# Case Study: A Minibinder for a GIY-YIG Nuclease Family Protein

The target is a GIY-YIG nuclease family protein from Psychrobacter.

Target sequence: MANNDGYIYILTNKFVPNIYKIGYTKRNPIERAKEISRATGVAGEWKVSRDWPVTEAYQTEQYIFAEFKSYRLDKKGEMFDFQGKGVEYVIKKMDNLLLKKQQKLKDYIDKLNKEKIEVQNRN

Starting binder, a minibinder of 64 residues: MVEFTDEELFILASSLDSVKKYASKEELKKILKKLLKKAEKNPDGKFSEEFAEKLKEMYEELSQ

Folding the sequences together gives this model.
């Protein structure tokens, strides 16, 4: 039972074309975007441009925030500016980042499994 | 004892539910100890206080 699974999302708002919200939710990303759009002081509507199903969504968000730190507009916020680049650039960077994370994790797990098999074969 | 780059260590920090399925309790404690040292120094500001607190809680539970 993977209680921490969820989604990473990228939200866009046409009134703020250079700024993206990146975050996580354990629920439906579209419903999360509606909650964010109803927050006071927000012009326009935040819409999901892309989401990714992930394990350990909160921890994955923390990894993403660390890797994208230089693009983060406020260290406590979820808003990012990728030097004026469009959302397709951000989606590609996110795709590459999550693939790298998955591959390195797989490599480590494969190493642990190889050690477990080697110990078992000695018996 | 496996030496990790800072990037690899953070990837493990973000994947601990997966790692704990394969790593021994002692390996997990070593990984978490290294992560907590990085989070306390936090030289690049990459660790949030909330994330560091969650890592500390996990380490303390394994150390019982």

Structures and outcomes here are computed, and no measurement has confirmed whether any change helps or harms binding.

## 1. Ile31 to Asp

The first candidate carries one substitution in the binder's second helix, Ile31 to Asp. Predicted binding is greatly reduced, and the starting design remains the current lead. In that design, Ile31 rests against the target's Tyr108. With Asp in its place, the model no longer settles on a reliable placement for the binder. A likely reason is that a charged side chain is a poor replacement for a greasy one beside an aromatic ring.

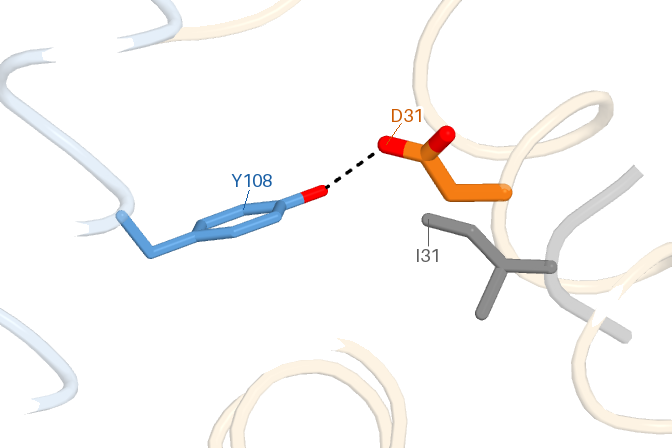
Ile31 to Asp beside the target's Tyr108, with the old side chain in gray, the new one in orange and the target in blue. Dashes in these pictures mark polar contacts in a single prediction; the discussion ignores those that don't recur across predictions.

## 2. Phe4 to Ile and Glu7 to Tyr

This candidate combines two substitutions: Phe4 to Ile, in the loop before the first helix, and Glu7 to Tyr, near that helix's start. Together they leave predicted binding greatly reduced, so the lead does not change. Before the change, Phe4 packs against the target's Tyr108, while Glu7 forms a salt bridge with Lys100 despite having the like-charged Glu67 nearby. Afterwards, neither new residue has a dependable position. Tyr cannot supply the negative charge that pairs with Lys100, which may contribute, but the pair was tried only together and the damage cannot be assigned to either member.

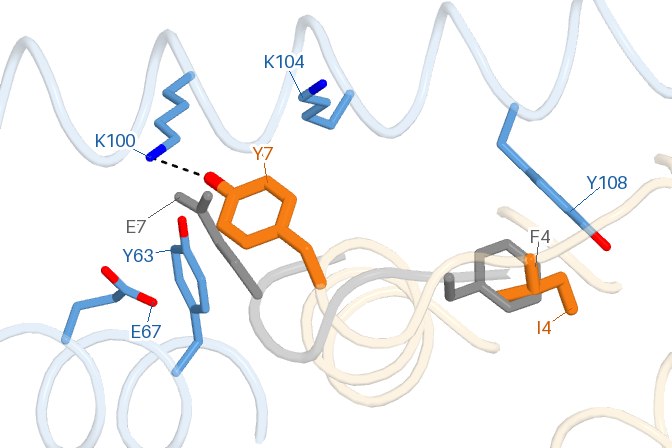
Phe4 to Ile and Glu7 to Tyr, shown with the target's Tyr63, Glu67, Lys100, Lys104 and Tyr108.

## 3. Asp17 to Ser

Here the substitution is Asp17 to Ser, in the first helix. The model expects weaker binding, by a plain margin rather than a collapse, and the starting design stays in the lead. Asp17 hydrogen-bonds to the target's Asn4, and its backbone hydrogen-bonds to Glu56, even though the two acidic side chains sit close together. Ser17 keeps the backbone bond and the packing on Glu56 but loses the bond to Asn4. Elsewhere, the binder's Phe51 gives up its packing on Gln59. The shorter Ser probably cannot replace what Asp offers Asn4, and relief from the like charge at Glu56 does not make up for it.

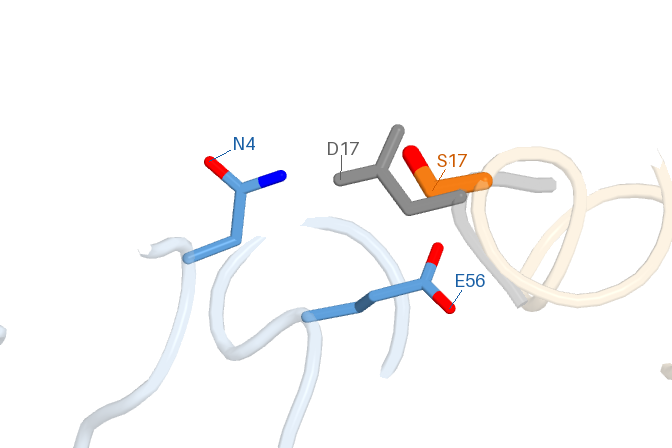
Asp17 to Ser, shown with the target's Asn4 and Glu56.

## 4. Glu8 to Trp and Val19 to Phe

Two first-helix substitutions arrive together: Glu8 to Trp and Val19 to Phe. Predicted binding is greatly reduced, and the current lead is retained. In the lead, Glu8 forms a salt bridge with the target's Lys104, and Val19 packs on Tyr108. The candidate has no trustworthy arrangement at either position. Both substitutions add bulk, and the first also removes a charge that Lys104 can pair with. Either could be responsible, and nothing here separates them.

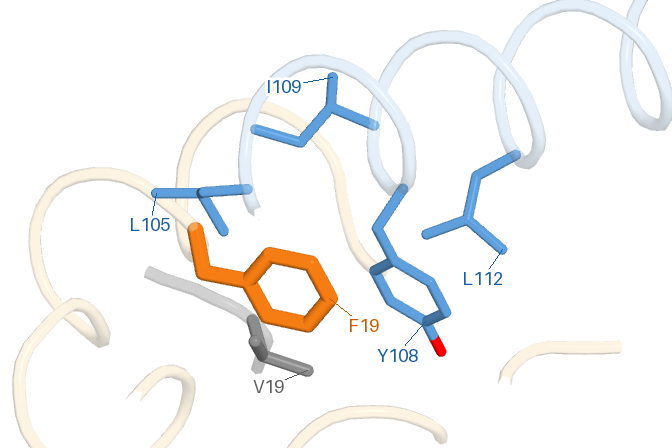
Val19 to Phe, shown with the target's Leu105, Tyr108, Ile109 and Leu112.

## 5. Ala13 to Gln

Ala13 to Gln, again in the first helix, is the only substitution in this candidate. It greatly reduces predicted binding, and the lead stands. Ala13 makes only marginal contact with the target's Gln59, so little is lost by removing it. The trouble more likely comes from what is added: Gln is larger and polar, and the space may suit only a small side chain. The model gives no reliable pose for the variant, so this remains an inference.

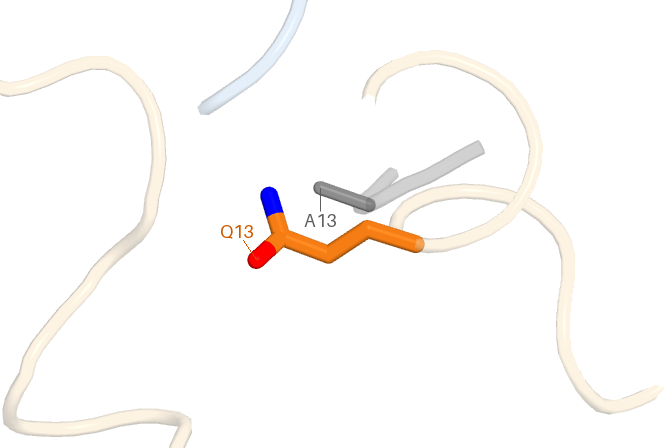
Ala13 to Gln, with no target residue close enough to be drawn.

## 6. Ile11 to Glu

The next substitution, Ile11 to Glu, lies one helical turn or so from the binder's Glu7 and Glu8. Predicted binding drops severely, and the starting design is still the one to build on. Ile11 packs on three target residues: Tyr63, Lys101 and Lys104. An acidic side chain near two lysines might look attractive, yet the model finds no secure placement for Glu11. The inference is that this position depends on a nonpolar surface, which Glu does not provide.

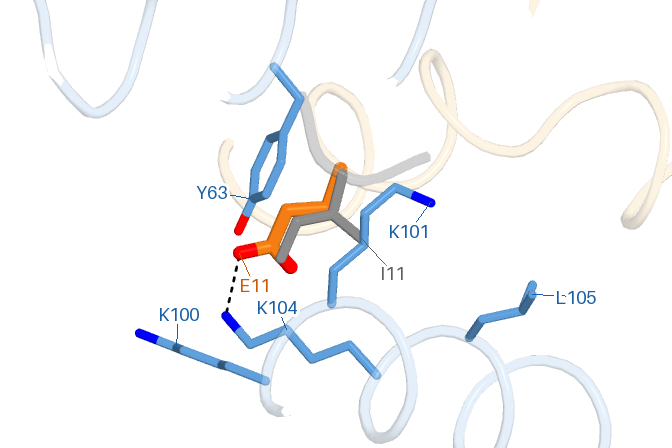
Ile11 to Glu, shown with the target's Tyr63, Lys100, Lys101, Lys104 and Leu105.

## 7. Ser15 to Tyr

Ser15 to Tyr replaces a small first-helix residue with a large aromatic one. The result is a large predicted loss of binding, with no change of lead. Ser15 hydrogen-bonds to the target's Lys101 and packs on Leu105, a polar and a nonpolar contact from one compact side chain. Tyr15 has no well-defined position. Since Tyr also carries a hydroxyl group, its size is the more likely problem.

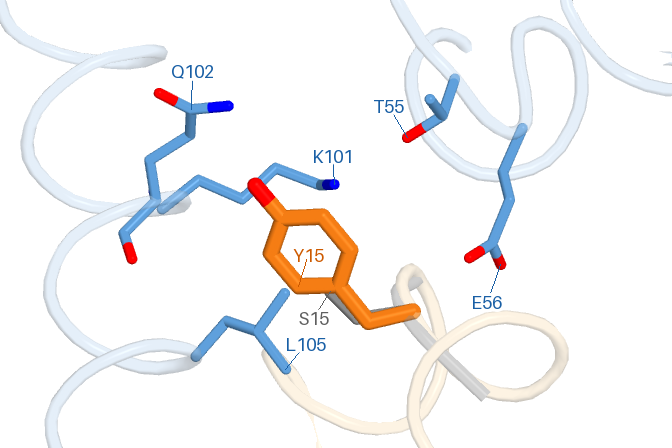
Ser15 to Tyr, shown with the target's Thr55, Glu56, Lys101, Gln102 and Leu105.

## 8. Glu27 to Ser

In the second helix, this candidate makes the substitution Glu27 to Ser. Predicted binding is reduced, though not drastically, and the lead is kept. Glu27 lies near the target's Glu115, so removing its charge might be expected to help. Ser27, however, makes no lasting contact with the target, and the binder's Glu8 loses its salt bridge with Lys104. Ser is small and polar, so it probably adds little of its own; the contacts do not show why Glu8 is affected.

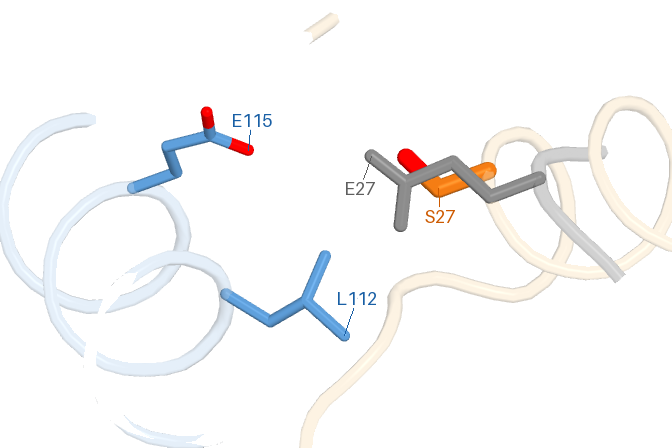
Glu27 to Ser, shown with the target's Leu112 and Glu115.

## 9. Ile31 to Asn

Position 31 returns with a different substitution, Ile31 to Asn. Binding is again predicted to be weaker, but the loss is smaller than with Asp, and the starting design still leads. Asn31 exchanges packing on the target's Tyr108 for a hydrogen bond to the same residue. Some contacts appear elsewhere: Val2 packs on Glu115, the backbone of Glu3 hydrogen-bonds to Lys111, and Ile11 reaches Leu105. Others vanish: Glu8 loses its salt bridge with Lys104, Phe10 its packing on Gln62, and Glu50 its packing on Tyr58. Asn is polar but uncharged, which may be why it is tolerated better than Asp while still falling short of Ile.

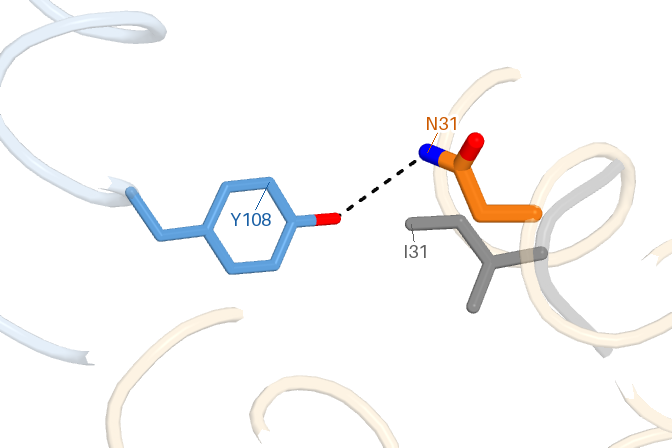
Ile31 to Asn beside the target's Tyr108.

## 10. Ser18 to Asn and Tyr22 to Leu

Two substitutions in the first helix are made at once: Ser18 to Asn and Tyr22 to Leu. Predicted binding is improved, and this candidate becomes the current lead, carrying both changes forward. The gain does not come from keeping old contacts. Ser18 had hydrogen-bonded to the target's Glu56 through both side chain and backbone, whereas Asn18 only grazes Leu105. Tyr22 had packed on Ile109, Leu112 and Asn113; Leu22 packs on Ile109 alone.

The whole binder shifts on the target. Glu7 now pairs with Lys104 instead of Lys100, Glu8 leaves Lys104 and packs on Tyr108, Val2 meets Leu112, and Phe10 loses Gln62. The new placement may matter more than either side chain, but the two substitutions are not separated.

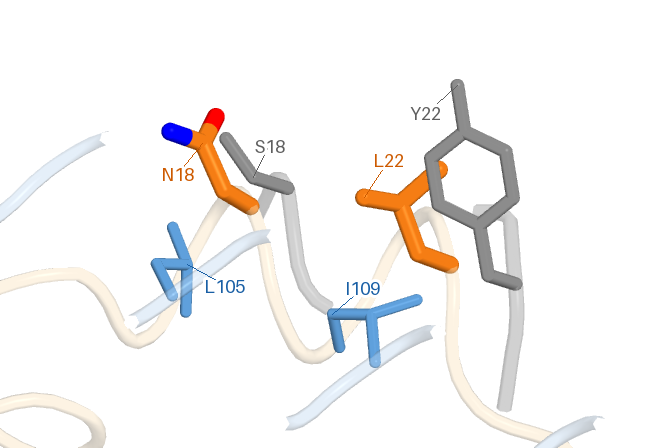
Ser18 to Asn and Tyr22 to Leu, shown with the target's Leu105 and Ile109, the old binder laid onto the new pose.

## 11. Lys54 to Arg

Lys54 to Arg, in the third helix, swaps one positively charged residue for another. Even so, predicted binding is greatly reduced, and the lead from the previous trial is kept. In that lead, Lys54 packs on the target's Met1, hydrogen-bonds to the backbone of Ala2 and forms a salt bridge with Glu56. Arg54 has no reliable placement. Charge alone cannot explain the result, because it is conserved; Arg's different size and shape may matter, but the contacts do not settle it.

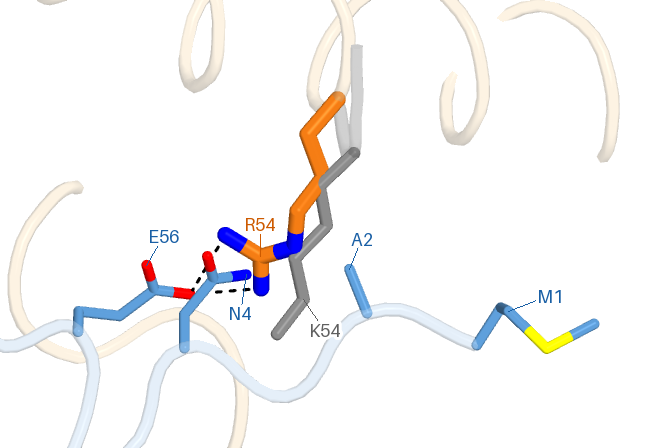
Lys54 to Arg, shown with the target's Met1, Ala2, Asn4 and Glu56.

## 12. Ser15 to Phe

A second aromatic residue is placed at position 15 with Ser15 to Phe, now in the shifted pose. Predicted binding falls sharply once more, leaving the lead as it was. Ser15 still hydrogen-bonds to the target's Lys101 and packs on Leu105 before the change, and the model cannot place Phe15 with confidence. Tyr and Phe differ in their hydroxyl group but share a large ring, so excess bulk is the reason that fits both.

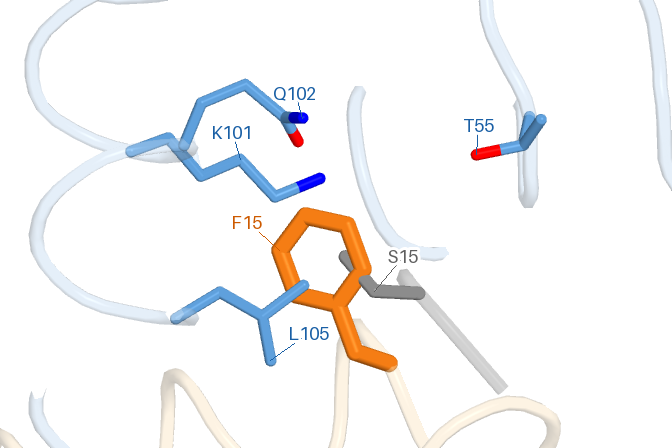
Ser15 to Phe, shown with the target's Thr55, Lys101, Gln102 and Leu105.

## 13. Phe10 to Leu

Phe10 to Leu trims a large side chain in the first helix. Predicted binding is improved, and the substitution is carried forward in a new current lead. After the earlier shift in pose, Phe10 had no lasting contact with the target. Leu10 packs on Tyr63, and nearby Ala13 now packs on Gln59. The smaller nonpolar side chain probably fits this part of the surface better than the aromatic ring.

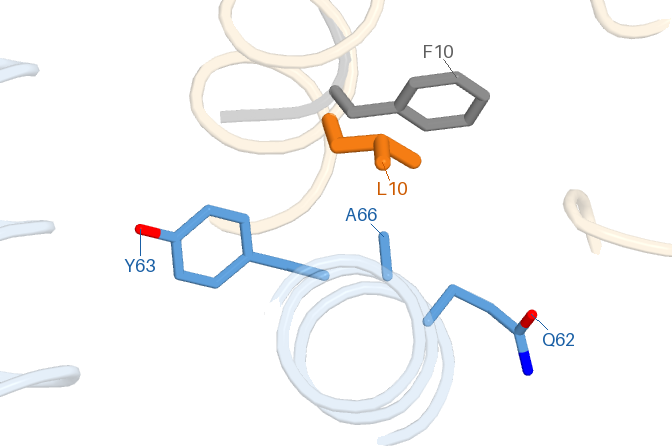
Phe10 to Leu, shown with the target's Gln62, Tyr63 and Ala66.

## 14. Glu27 to Val

Position 27 is revisited with Glu27 to Val. Binding is predicted to improve, and the candidate takes over as the current lead. In the shifted pose, Glu27 already packs on the target's Leu112. Val27 keeps that contact and adds Lys116, while the binder's Ala23 gains packing on Ile109. A nonpolar side chain is a natural partner for Leu112, which may be why Val succeeds where the small, polar Ser did not, although Ser was tried in the earlier pose.

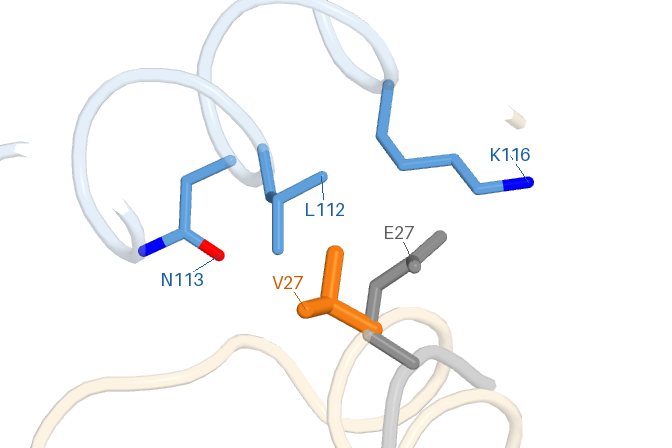
Glu27 to Val, shown with the target's Leu112, Asn113 and Lys116.

## 15. Glu7 to Gln and Ser14 to Arg

This candidate joins Glu7 to Gln with Ser14 to Arg, both in the first helix. Predicted binding is greatly reduced, and the lead holds. Glu7 forms a salt bridge with the target's Lys104, with Glu67 close by. Ser14 packs on Gln59 and Thr60, hydrogen-bonds to Lys101, and has its backbone hydrogen-bonded to Thr55. Neither replacement finds a dependable position. Gln removes the charge that pairs with Lys104, and Arg brings bulk and positive charge near Lys101. Both are plausible causes, and the trial cannot tell them apart.

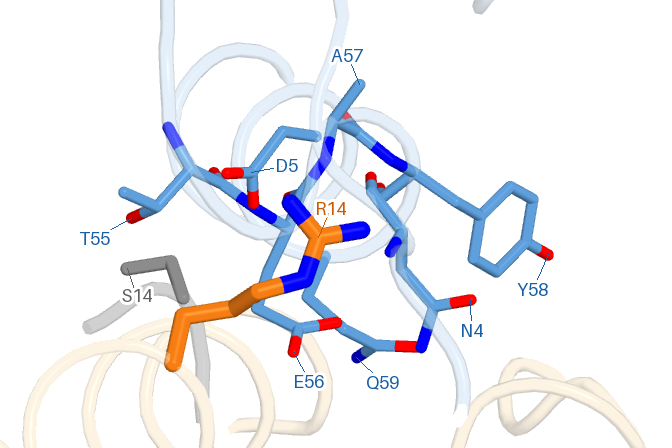
Ser14 to Arg, shown with the target's Asn4, Asp5, Thr55, Glu56, Ala57, Tyr58 and Gln59, the variant laid onto the earlier design's pose.

## 16. Phe47 to Ala

Phe47 to Ala changes the loop before the third helix. Predicted binding is reduced, and the current lead is unchanged. Phe47 itself makes only slight contact with the target's Tyr58 and Gln59, and Ala47 actually packs on Tyr58. Other contacts appear too: Asp44 hydrogen-bonds to Tyr58, Glu50 forms a salt bridge with Lys26, and Lys54 packs on Glu56. Against these, three backbone hydrogen bonds disappear, from Gly45 to Tyr58 and from Lys46 and Ser48 to Gln59. Losing a large aromatic side chain may leave the loop less well held in place.

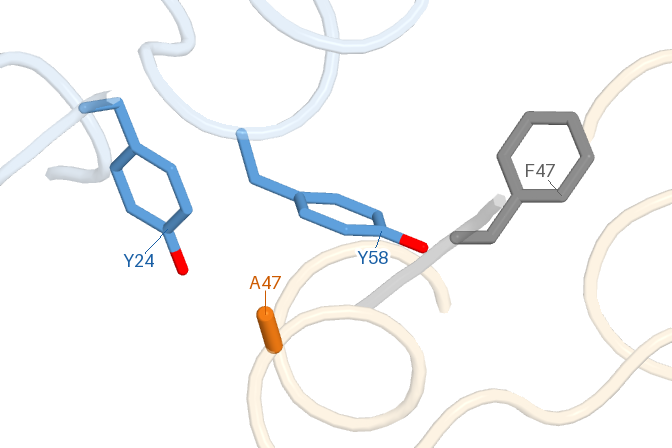
Phe47 to Ala, shown with the target's Tyr24 and Tyr58, the old binder laid onto the new pose.

## The best design

The overall best is the lead from the fourteenth trial, which combines Ser18 to Asn, Tyr22 to Leu, Phe10 to Leu and Glu27 to Val. Its predicted binding is far better than that of the starting design, and the model is confident of its interface.

Final binder: MVEFTDEELLILASSLDNVKKLASKEVLKKILKKLLKKAEKNPDGKFSEEFAEKLKEMYEELSQ

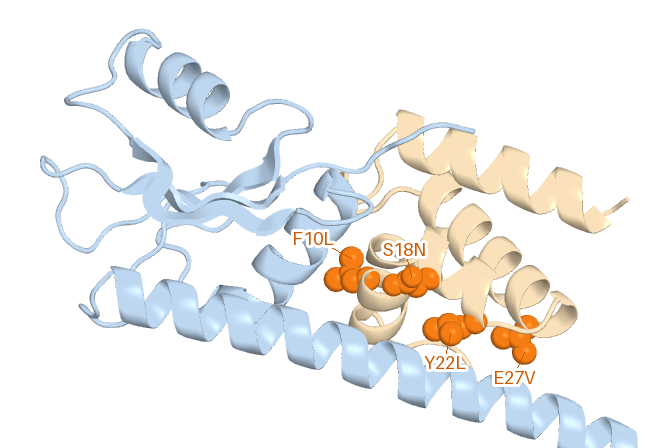
The whole final complex, with the target in pale blue, the binder in pale orange and the side chains that differ from the start as orange spheres.

## What this target wants from a binder

The predictions favor a first helix with a nonpolar face. Ile11 packs on the target's Tyr63, Lys101, Lys104 and Leu105, and Glu fails in its place. Leu is preferred to Phe at position 10, near Tyr63. Leu22 meets Ile109 in the best design, but it arrived together with Asn18, so its own value is unproven.

The second helix also favors nonpolar side chains. Val27 suits the patch formed by Leu112 and Lys116 better than Glu, and Ser loses ground in the earlier pose. At position 31, Ile is preferred to Asn, and Asn to Asp.

Where the first helix lies close to the target, small residues look safest: Ala at 13, and Ser at 15, where both Tyr and Phe fail. Ser14 may belong with them, but it was tested only alongside a change at Glu7.

Polar contacts need the right partner. Lys54 pairs with the target's Glu56, and even Arg is a poor substitute. Asp17 is preferred to Ser, though only the starting pose was tested. Glu7 pairs with Lys104 in the final model, and both candidates that replaced it fail, each with a second substitution that could share the blame. Phe47 is worth keeping despite its slight contact, since the loop's backbone bonds to Tyr58 and Gln59 are lost with Ala.

What the predictions advise against, then, is charge at position 31, acid in place of Ile11, and added bulk at positions 13 and 15.